The target is a multidrug resistance operon repressor from Actinomycetota: MAIAPRQNLDSEFDTPQASPGFLLWYTTNRWQASQRAALRPFGLTHVQFVALASLVWLKNKRVINQRDLASFASIDPMMTSQVLRSLEAKNLIVRSQDPLDKRAWLLSATEAGTELANQAIVAVERCDEEFFSRLIDVEAFVEQLKALSAIEEA

The starting design is a minibinder of 70 residues: HRPPTPAEAEREFDYLQQSLGMFVRELRDEADLELYEGKGRGPAEIEADFQRRAAEVRRGYPERYQRFLQ

The predicted pose of the binder on its target:
């Protein structure tokens, strides 16, 4: 008996909804859309919020230049300059001279930037709470995400 | 500054294509935010500005890639 040529996708999964890769892609797109909507009243793109919040978060922990910010926040290095210019134009960040190295420029949030980040994070975290409310065990989900992202725990 | 292997060059090219896409997406998101806020410029001017900035990013990409390799 001759085997017919394949006419359909030869997948291990019966439906796209059974594929982890498809579900990750689909869920990420929905999550990003909800984050954009939550941030719109604050006048921030999602990447702008991540950059701003990262600066506020790291202010008391270490000195931050542009390269450090891009690495910490996983923002594309070639895009980071544009994101920072947008935040600077909004008076949410400033560049300042490093007191220990007069040739280096450091990034910091302004008072307005810090206040906006603290207001926006409430909306972002509420959005996250609503988005993940369907999960039975959010802590287990977080551990699975850490495993996939290769984030090491202290 | 050794030159990349063929496999490394392919990964760097794929990364830079993804990076260009994310950059253009951020420009789009900024334009959409301006449309939502409704302050100042009209939709046609916002769209024209986005298209101009996106084209500038695309035109400069080969030089950015070369600087990335150095």
């Amino acid at each position: 008996m001759a085997i017919a040529p394949r006419q359909n996708l030869d997948s291990e999964f019966d439906t796209p909804q059974a594929s982890p890769g498809f579900l990750l892609w689909y869920t990420t797109n929905r999550w990003q859309a909800s984050q954009r909507a939550a941030l719109r009243p604050f006048g921030l793109t999602h990447v702008q919020f991540v950059a701003l919040a990262s600066l506020v978060w790291l202010k008391n922990k270490r000195v931050i230049n542009q390269r450090d910010l891009a690495s910490f926040a996983s923002i594309d290095p070639m895009m980071t300059s544009q994101v920072l210019r947008s935040l600077e134009a909004k008076n949410l960040i400033v560049r300042s001279q490093d007191p220990l190295d007069k040739r280096a420029w450091l990034l910091s949030a302004t008072e307005a930037g810090t206040e906006l980040a603290n207001q926006a994070i409430v909306a972002v975290e509420r959005c996250d709470e609503e988005f993940f409310s369907r999960l039975i065990d959010v802590e287990a989900f977080v551990e699975q995400l850490k495993a996939l992202s290769a984030i090491e725990e202290a | 500054h050794r030159p990349p292997t063929p496999a490394e060059a392919e990964r760097e090219f794929d990364y830079l294509q993804q990076s260009l896409g994310m950059f253009v997406r951020e420009l789009r998101d900024e334009a959409d935010l301006e449309l939502y806020e409704g302050k100042g410029r009209g939709p046609a001017e916002i769209e024209a500005d986005f298209q101009r900035r996106a084209a500038e990013v695309r035109r400069g990409y080969p030089e950015r890639y070369q600087r990335f390799l150095q």

The site on the target combines helical residues (Arg36, Arg40, Val47, Gln48 and a stretch from Pro77 to Lys90) with loop residues (Gly43, Leu44, Thr45 and Asp76). The binder lays its first helix across this surface, while its second helix approaches target Met78. All structures and outcomes here come from prediction, and none has been measured. Each step edits the working design, the highest-ranked binder up to that point, and is compared with it.

## Step 1: p.Leu33Arg

Binder Leu33, on the first helix, rests against target Arg40, Gly43 and Leu44. With arginine in its place, the design ranks far lower. The complex cannot be modelled with confidence, but the edit probably both spoils a nonpolar fit and brings a positive charge up to Arg40.

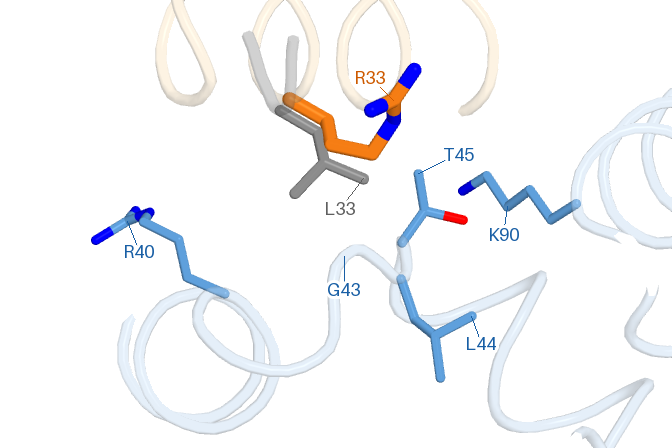
The p.Leu33Arg edit, with the old side chain gray, the new one orange, and target Arg40, Gly43, Leu44, Thr45 and Lys90 blue. These views use one predicted model apiece and draw its polar contacts as dashes; the discussion ignores those that don't recur across predictions.

## Step 2: p.Glu26Ala

In the first helix, binder Glu26 hydrogen-bonds to target Thr45 and lies against Thr45, Met79 and Val83. Cutting it back to alanine weakens predicted binding. No reliable placement of the binder emerges, though a methyl group cannot make that hydrogen bond and presumably leaves space unfilled.

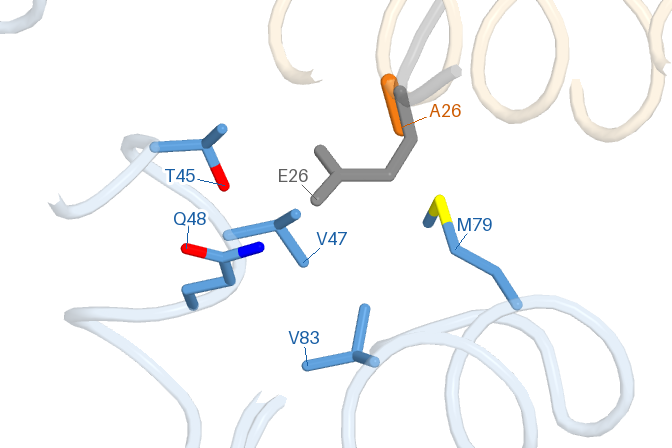
The p.Glu26Ala edit beside target Thr45, Val47, Gln48, Met79 and Val83.

## Step 3: p.Glu26Asn

The same glutamate, with its bond to target Thr45, now becomes asparagine. This also ranks lower, and the binding arrangement is again uncertain. Taken with alanine, the result suggests that polarity alone is insufficient and that glutamate's reach, charge or both matter.

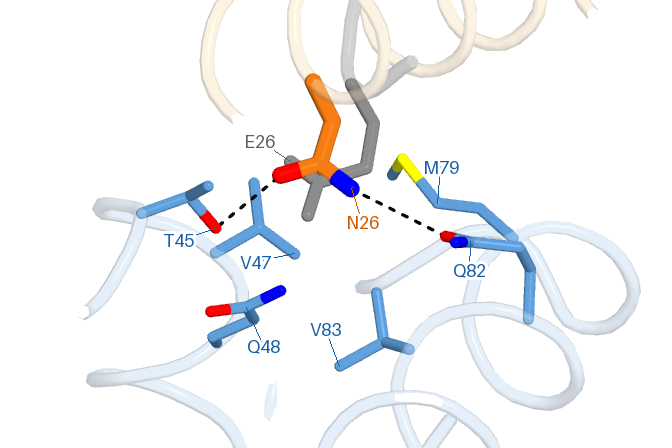
The p.Glu26Asn edit among target Thr45, Val47, Gln48, Met79, Gln82 and Val83.

## Step 4: p.Arg64Val

Binder Arg64, on the second helix, only grazes target Met78. Valine here is expected to hurt, so the starting sequence remains the working design. There is no trustworthy model of the new complex, and so faint an original contact does little to explain the loss.

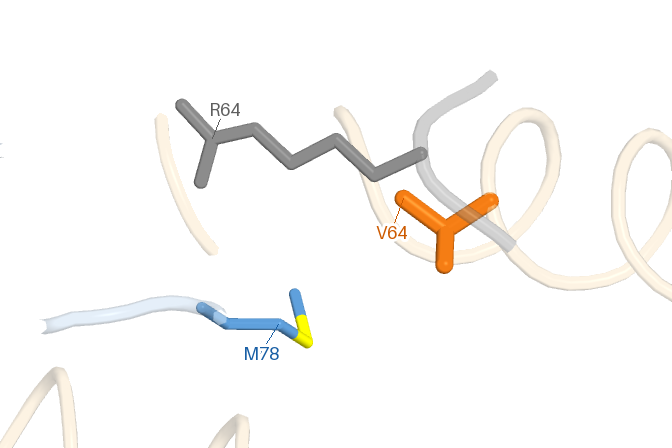
The p.Arg64Val edit near target Met78.

## Step 5: p.Val57Ala

Binder Val57 sits in the second helix without any consistent contact with the target. The alanine variant ranks higher and becomes the working design. Ala57 makes no lasting contact either, but binder Leu33 now also meets target Thr45. The benefit may be indirect, since alanine suits a helix better than a β-branched valine does.

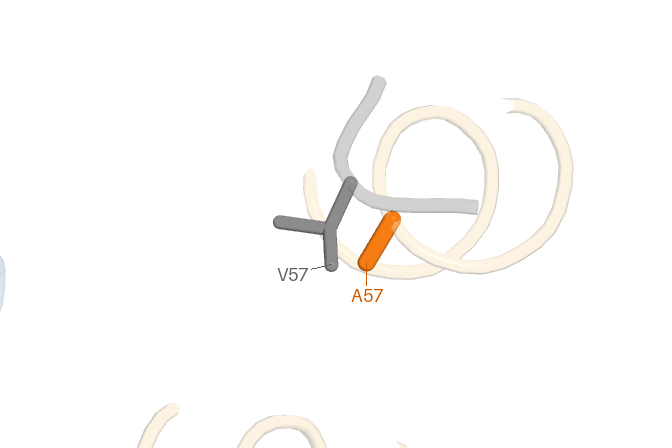
The p.Val57Ala edit, with no target residue near enough to draw.

## Step 6: p.Arg64Tyr

In the working design, binder Arg64 now leans on target Met78. Exchanging it for tyrosine lowers predicted affinity. The ring keeps the Met78 contact and binder Met22 gains one with target Asp76, but binder Phe23 parts from target Met79, and binder Glu26 from target Val47. The ring may alter how the first helix is seated, and it lacks arginine's charge, as valine did.

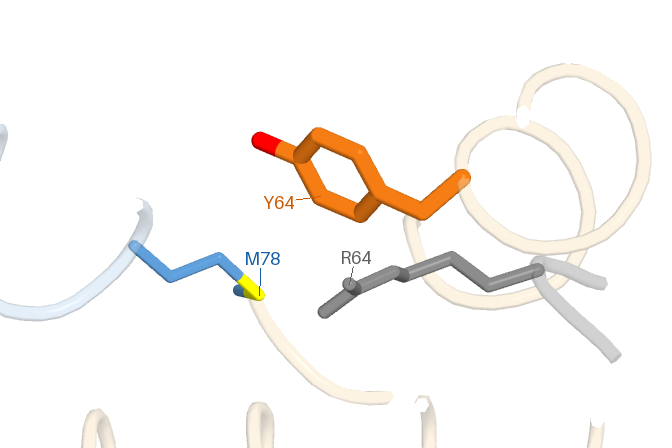
The p.Arg64Tyr edit next to target Met78.

## Step 7: p.Asp14Leu

Binder Asp14, in the first helix, has no regular partner on the target. With leucine there, the design ranks worse. Leu14 finds no partner either, and the binder's Phe23 and Glu26 lose touch with target Met79 and Val47, respectively. Local contacts do not explain why a change here should have that effect.

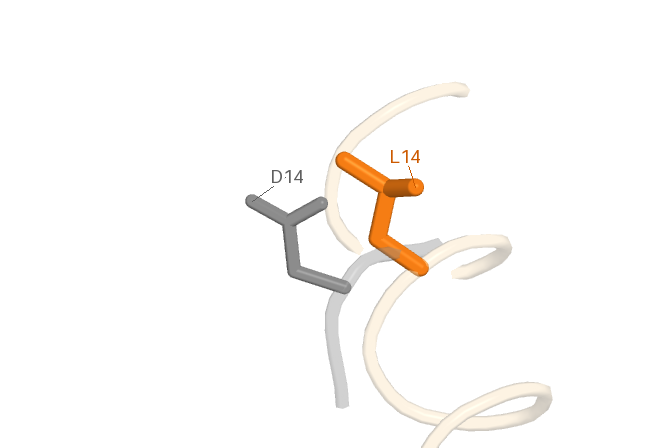
The p.Asp14Leu edit, with no target residue within drawing range.

## Step 8: p.Met22Ala and p.Arg25Gln

Two first-helix residues change together: Met22, currently against target Met79, and Arg25, whose positive charge lies close to that of target Arg36. Predicted binding is stronger, and both edits are carried forward. Ala22 just brushes Met79, as Gln25 does Arg36. Relief of charge repulsion is a plausible reason, but neither edit is tested alone, so the credit belongs to the pair.

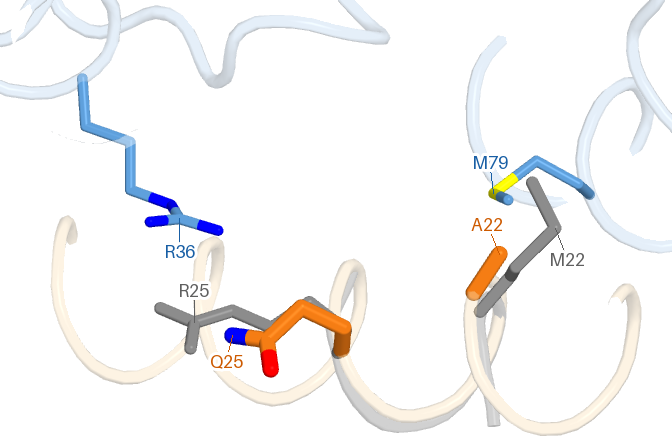
The p.Arg25Gln and p.Met22Ala edits with target Arg36 and Met79.

## Step 9: p.Ser19Ala

Binder Ser19, on the first helix, sits against Asp76 in a target loop. Removing its hydroxyl gives a design that ranks lower, so serine stays. Ala19 hardly reaches Asp76, and a salt bridge that binder Arg64 has by now formed with that aspartate disappears. Binder Tyr65 and Phe68 pick up target Pro77, and Phe68 also target Ser81, but this packing apparently fails to compensate.

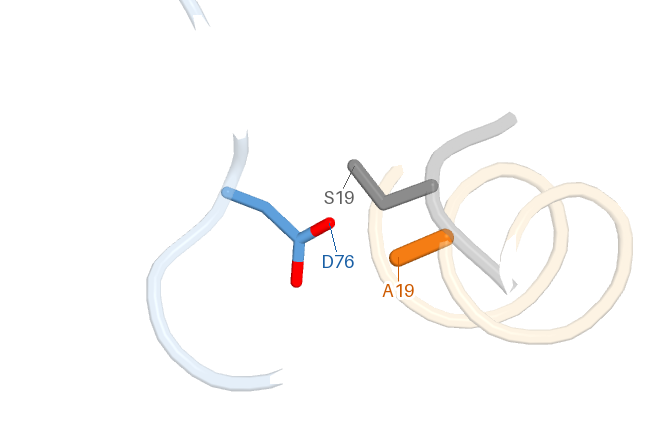
The p.Ser19Ala edit beside target Asp76.

## Step 10: p.Glu30His

From the first helix, binder Glu30 hydrogen-bonds to target Gln48, Gln82 and Ser86. Predicted affinity is far lower with histidine, which retains only the bond to Gln48. A carboxylate on a flexible arm can accept bonds from several directions, an arrangement the imidazole ring probably cannot reproduce.

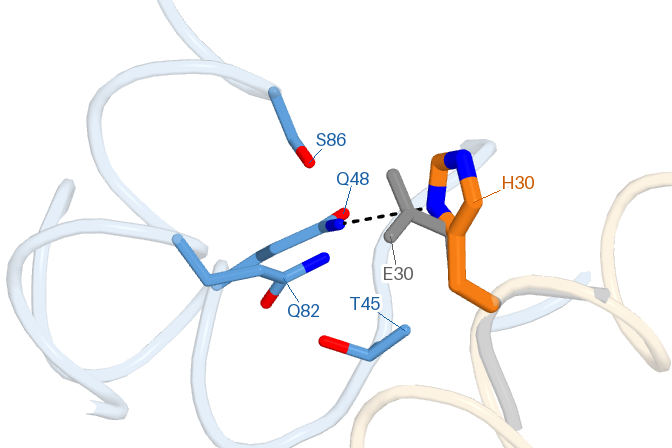
The p.Glu30His edit among target Thr45, Gln48, Gln82 and Ser86.

## Step 11: p.Leu27Thr and p.Leu33Thr

Threonine replaces two first-helix leucines: Leu27, which skims target Gln82, and Leu33, which covers target Arg40, Gly43, Leu44 and Thr45. Together the edits are expected to hurt. Thr27 hydrogen-bonds to Gln82, but Thr33 holds only Gly43, and binder Phe23 loses target Met78 and Met79. Elsewhere, binder Ser19 trades packing for a hydrogen bond with target Asp76, while binder Glu26 and Tyr36 gain target Gln82 and Pro41, respectively. The lost nonpolar packing likely outweighs these gains, although the cost cannot be assigned to either edit.

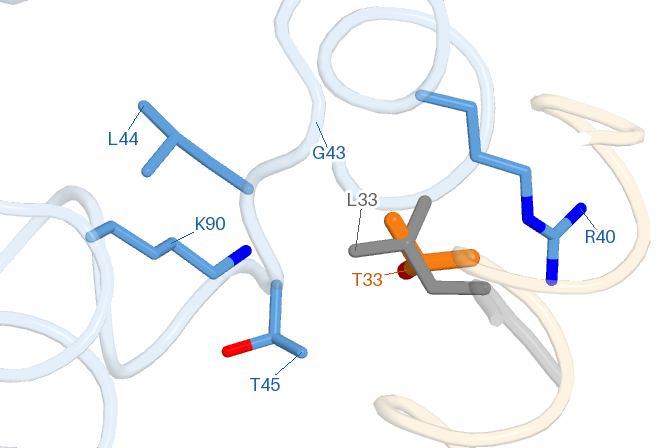
The p.Leu33Thr edit with target Arg40, Gly43, Leu44, Thr45 and Lys90.

## Step 12: p.Pro62Ala

Binder Pro62 lies within the second helix and has no persistent contact with the target. Alanine ranks better and joins the working design. It adds no contact that would explain the gain. Proline lacks the backbone NH needed for helical hydrogen bonding, so alanine may steady the helix that carries binder Tyr61 and Arg64.

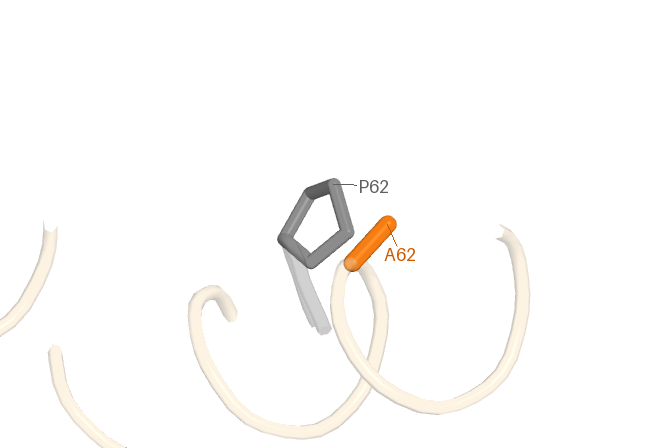
The p.Pro62Ala edit, with no target residue close enough to appear.

## Step 13: p.Glu30Tyr

Binder Glu30, still bonded to target Gln48, Gln82 and Ser86, is changed to tyrosine. Predicted binding is weaker. The ring lies against target Thr45, Gln48 and Ser86 but makes none of the original hydrogen bonds. As with histidine, a ring seems a poor substitute for a carboxylate in this polar patch.

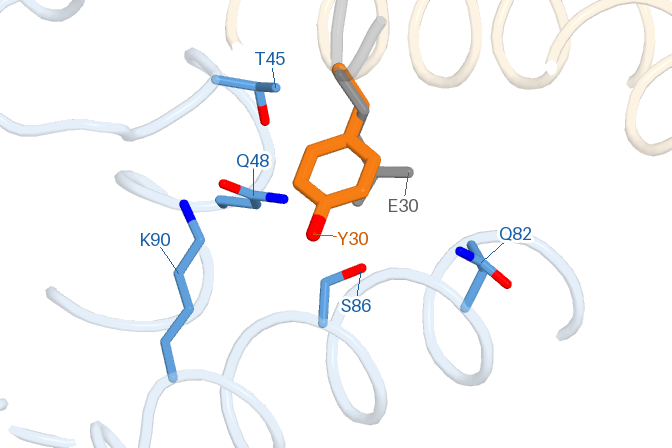
The p.Glu30Tyr edit among target Thr45, Gln48, Gln82, Ser86 and Lys90.

## Step 14: p.Ser19Ala

Binder Ser19, which still adjoins target Asp76, becomes alanine again, now in a design containing Ala62. This time the variant ranks higher, and the edit is kept. Ala19 stays against Asp76, and the salt bridge from binder Arg64 survives. Only p.Pro62Ala distinguishes this background from that of step 9. Perhaps a steadier second helix holds Arg64 in place, letting alanine's helical preference pay off.

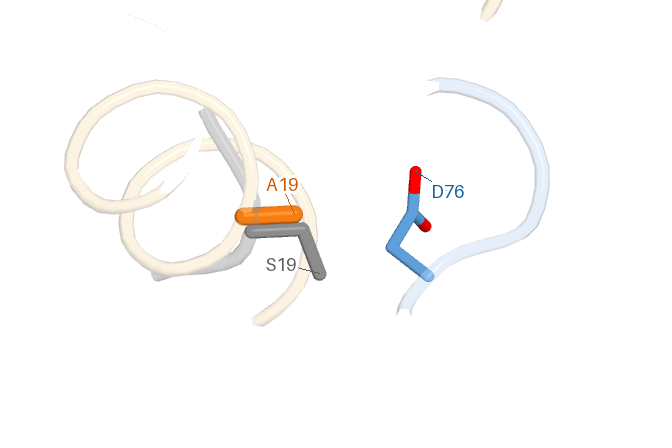
The p.Ser19Ala edit and target Asp76.

## Step 15: p.Arg64Tyr

Tyrosine is tried again in place of binder Arg64, which is now salt-bridged to target Asp76. The design ranks worse. Tyr64 settles against target Met78, and this neutral contact appears to be worth less than the charge pair it replaces.

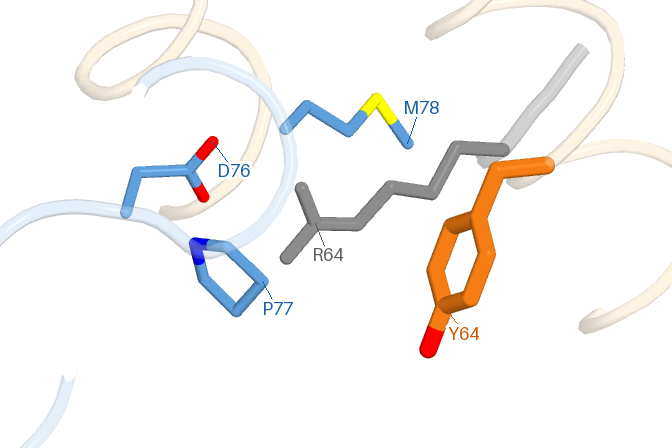
The p.Arg64Tyr edit near target Asp76, Pro77 and Met78.

## Step 16: p.Tyr61Met

On the second helix, binder Tyr61 hydrogen-bonds to target Asp76 and presses against both Asp76 and Met78. With methionine, predicted affinity is lower, so tyrosine stays. Met61 keeps only the Met78 contact, which suggests that tyrosine's value lies in engaging the aspartate as well.

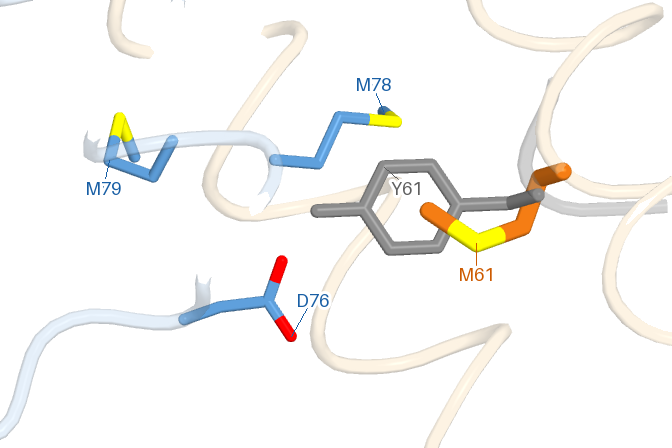
The p.Tyr61Met edit beside target Asp76, Met78 and Met79.

## The final design

The best design overall comes from step 14: HRPPTPAEAEREFDYLQQALGAFVQELRDEADLELYEGKGRGPAEIEADFQRRAAEARRGYAERYQRFLQ

It carries p.Ser19Ala, p.Met22Ala, p.Arg25Gln, p.Val57Ala and p.Pro62Ala. It ranks far higher than the starting design, and its interface is predicted with confidence.

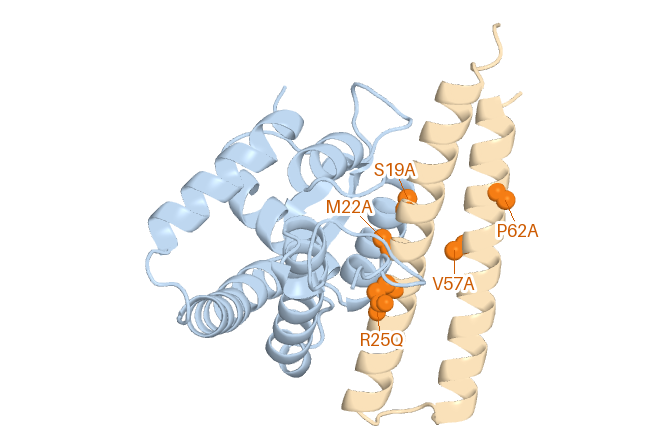
The whole final complex, with the target pale blue, the binder pale orange, and side chains that differ from the start as orange spheres.

## What this target wants

The predictions favor glutamates at binder positions 26 and 30, the first reaching target Thr45 and the second bonding to target Gln48, Gln82 and Ser86. Beside them, they favor a nonpolar leucine at 33 over target Arg40 and the Gly43 to Thr45 loop. Around target Asp76, the preferred binder residues are a hydrogen-bonding tyrosine at 61 and a positively charged arginine at 64, with a small alanine at 19 favored only once Pro62 has become alanine.

Other modelled contacts are never tested by an edit. Binder Phe23 covers target Met78, Met79 and Gln82, binder Asp29 pairs with target Arg36, and the binder's Tyr15 and Tyr36 meet target Asp76 and Arg40, respectively.

Away from direct contact, the predictions favor helix-friendly alanines at binder positions 57 and 62, and at the edge of the interface they favor Ala22 together with Gln25. They argue against shortening Glu26, putting histidine or tyrosine at 30, replacing Arg64 with a neutral residue, or putting leucine at 14. Positive charge facing target Arg36 or Arg40 is probably best avoided too.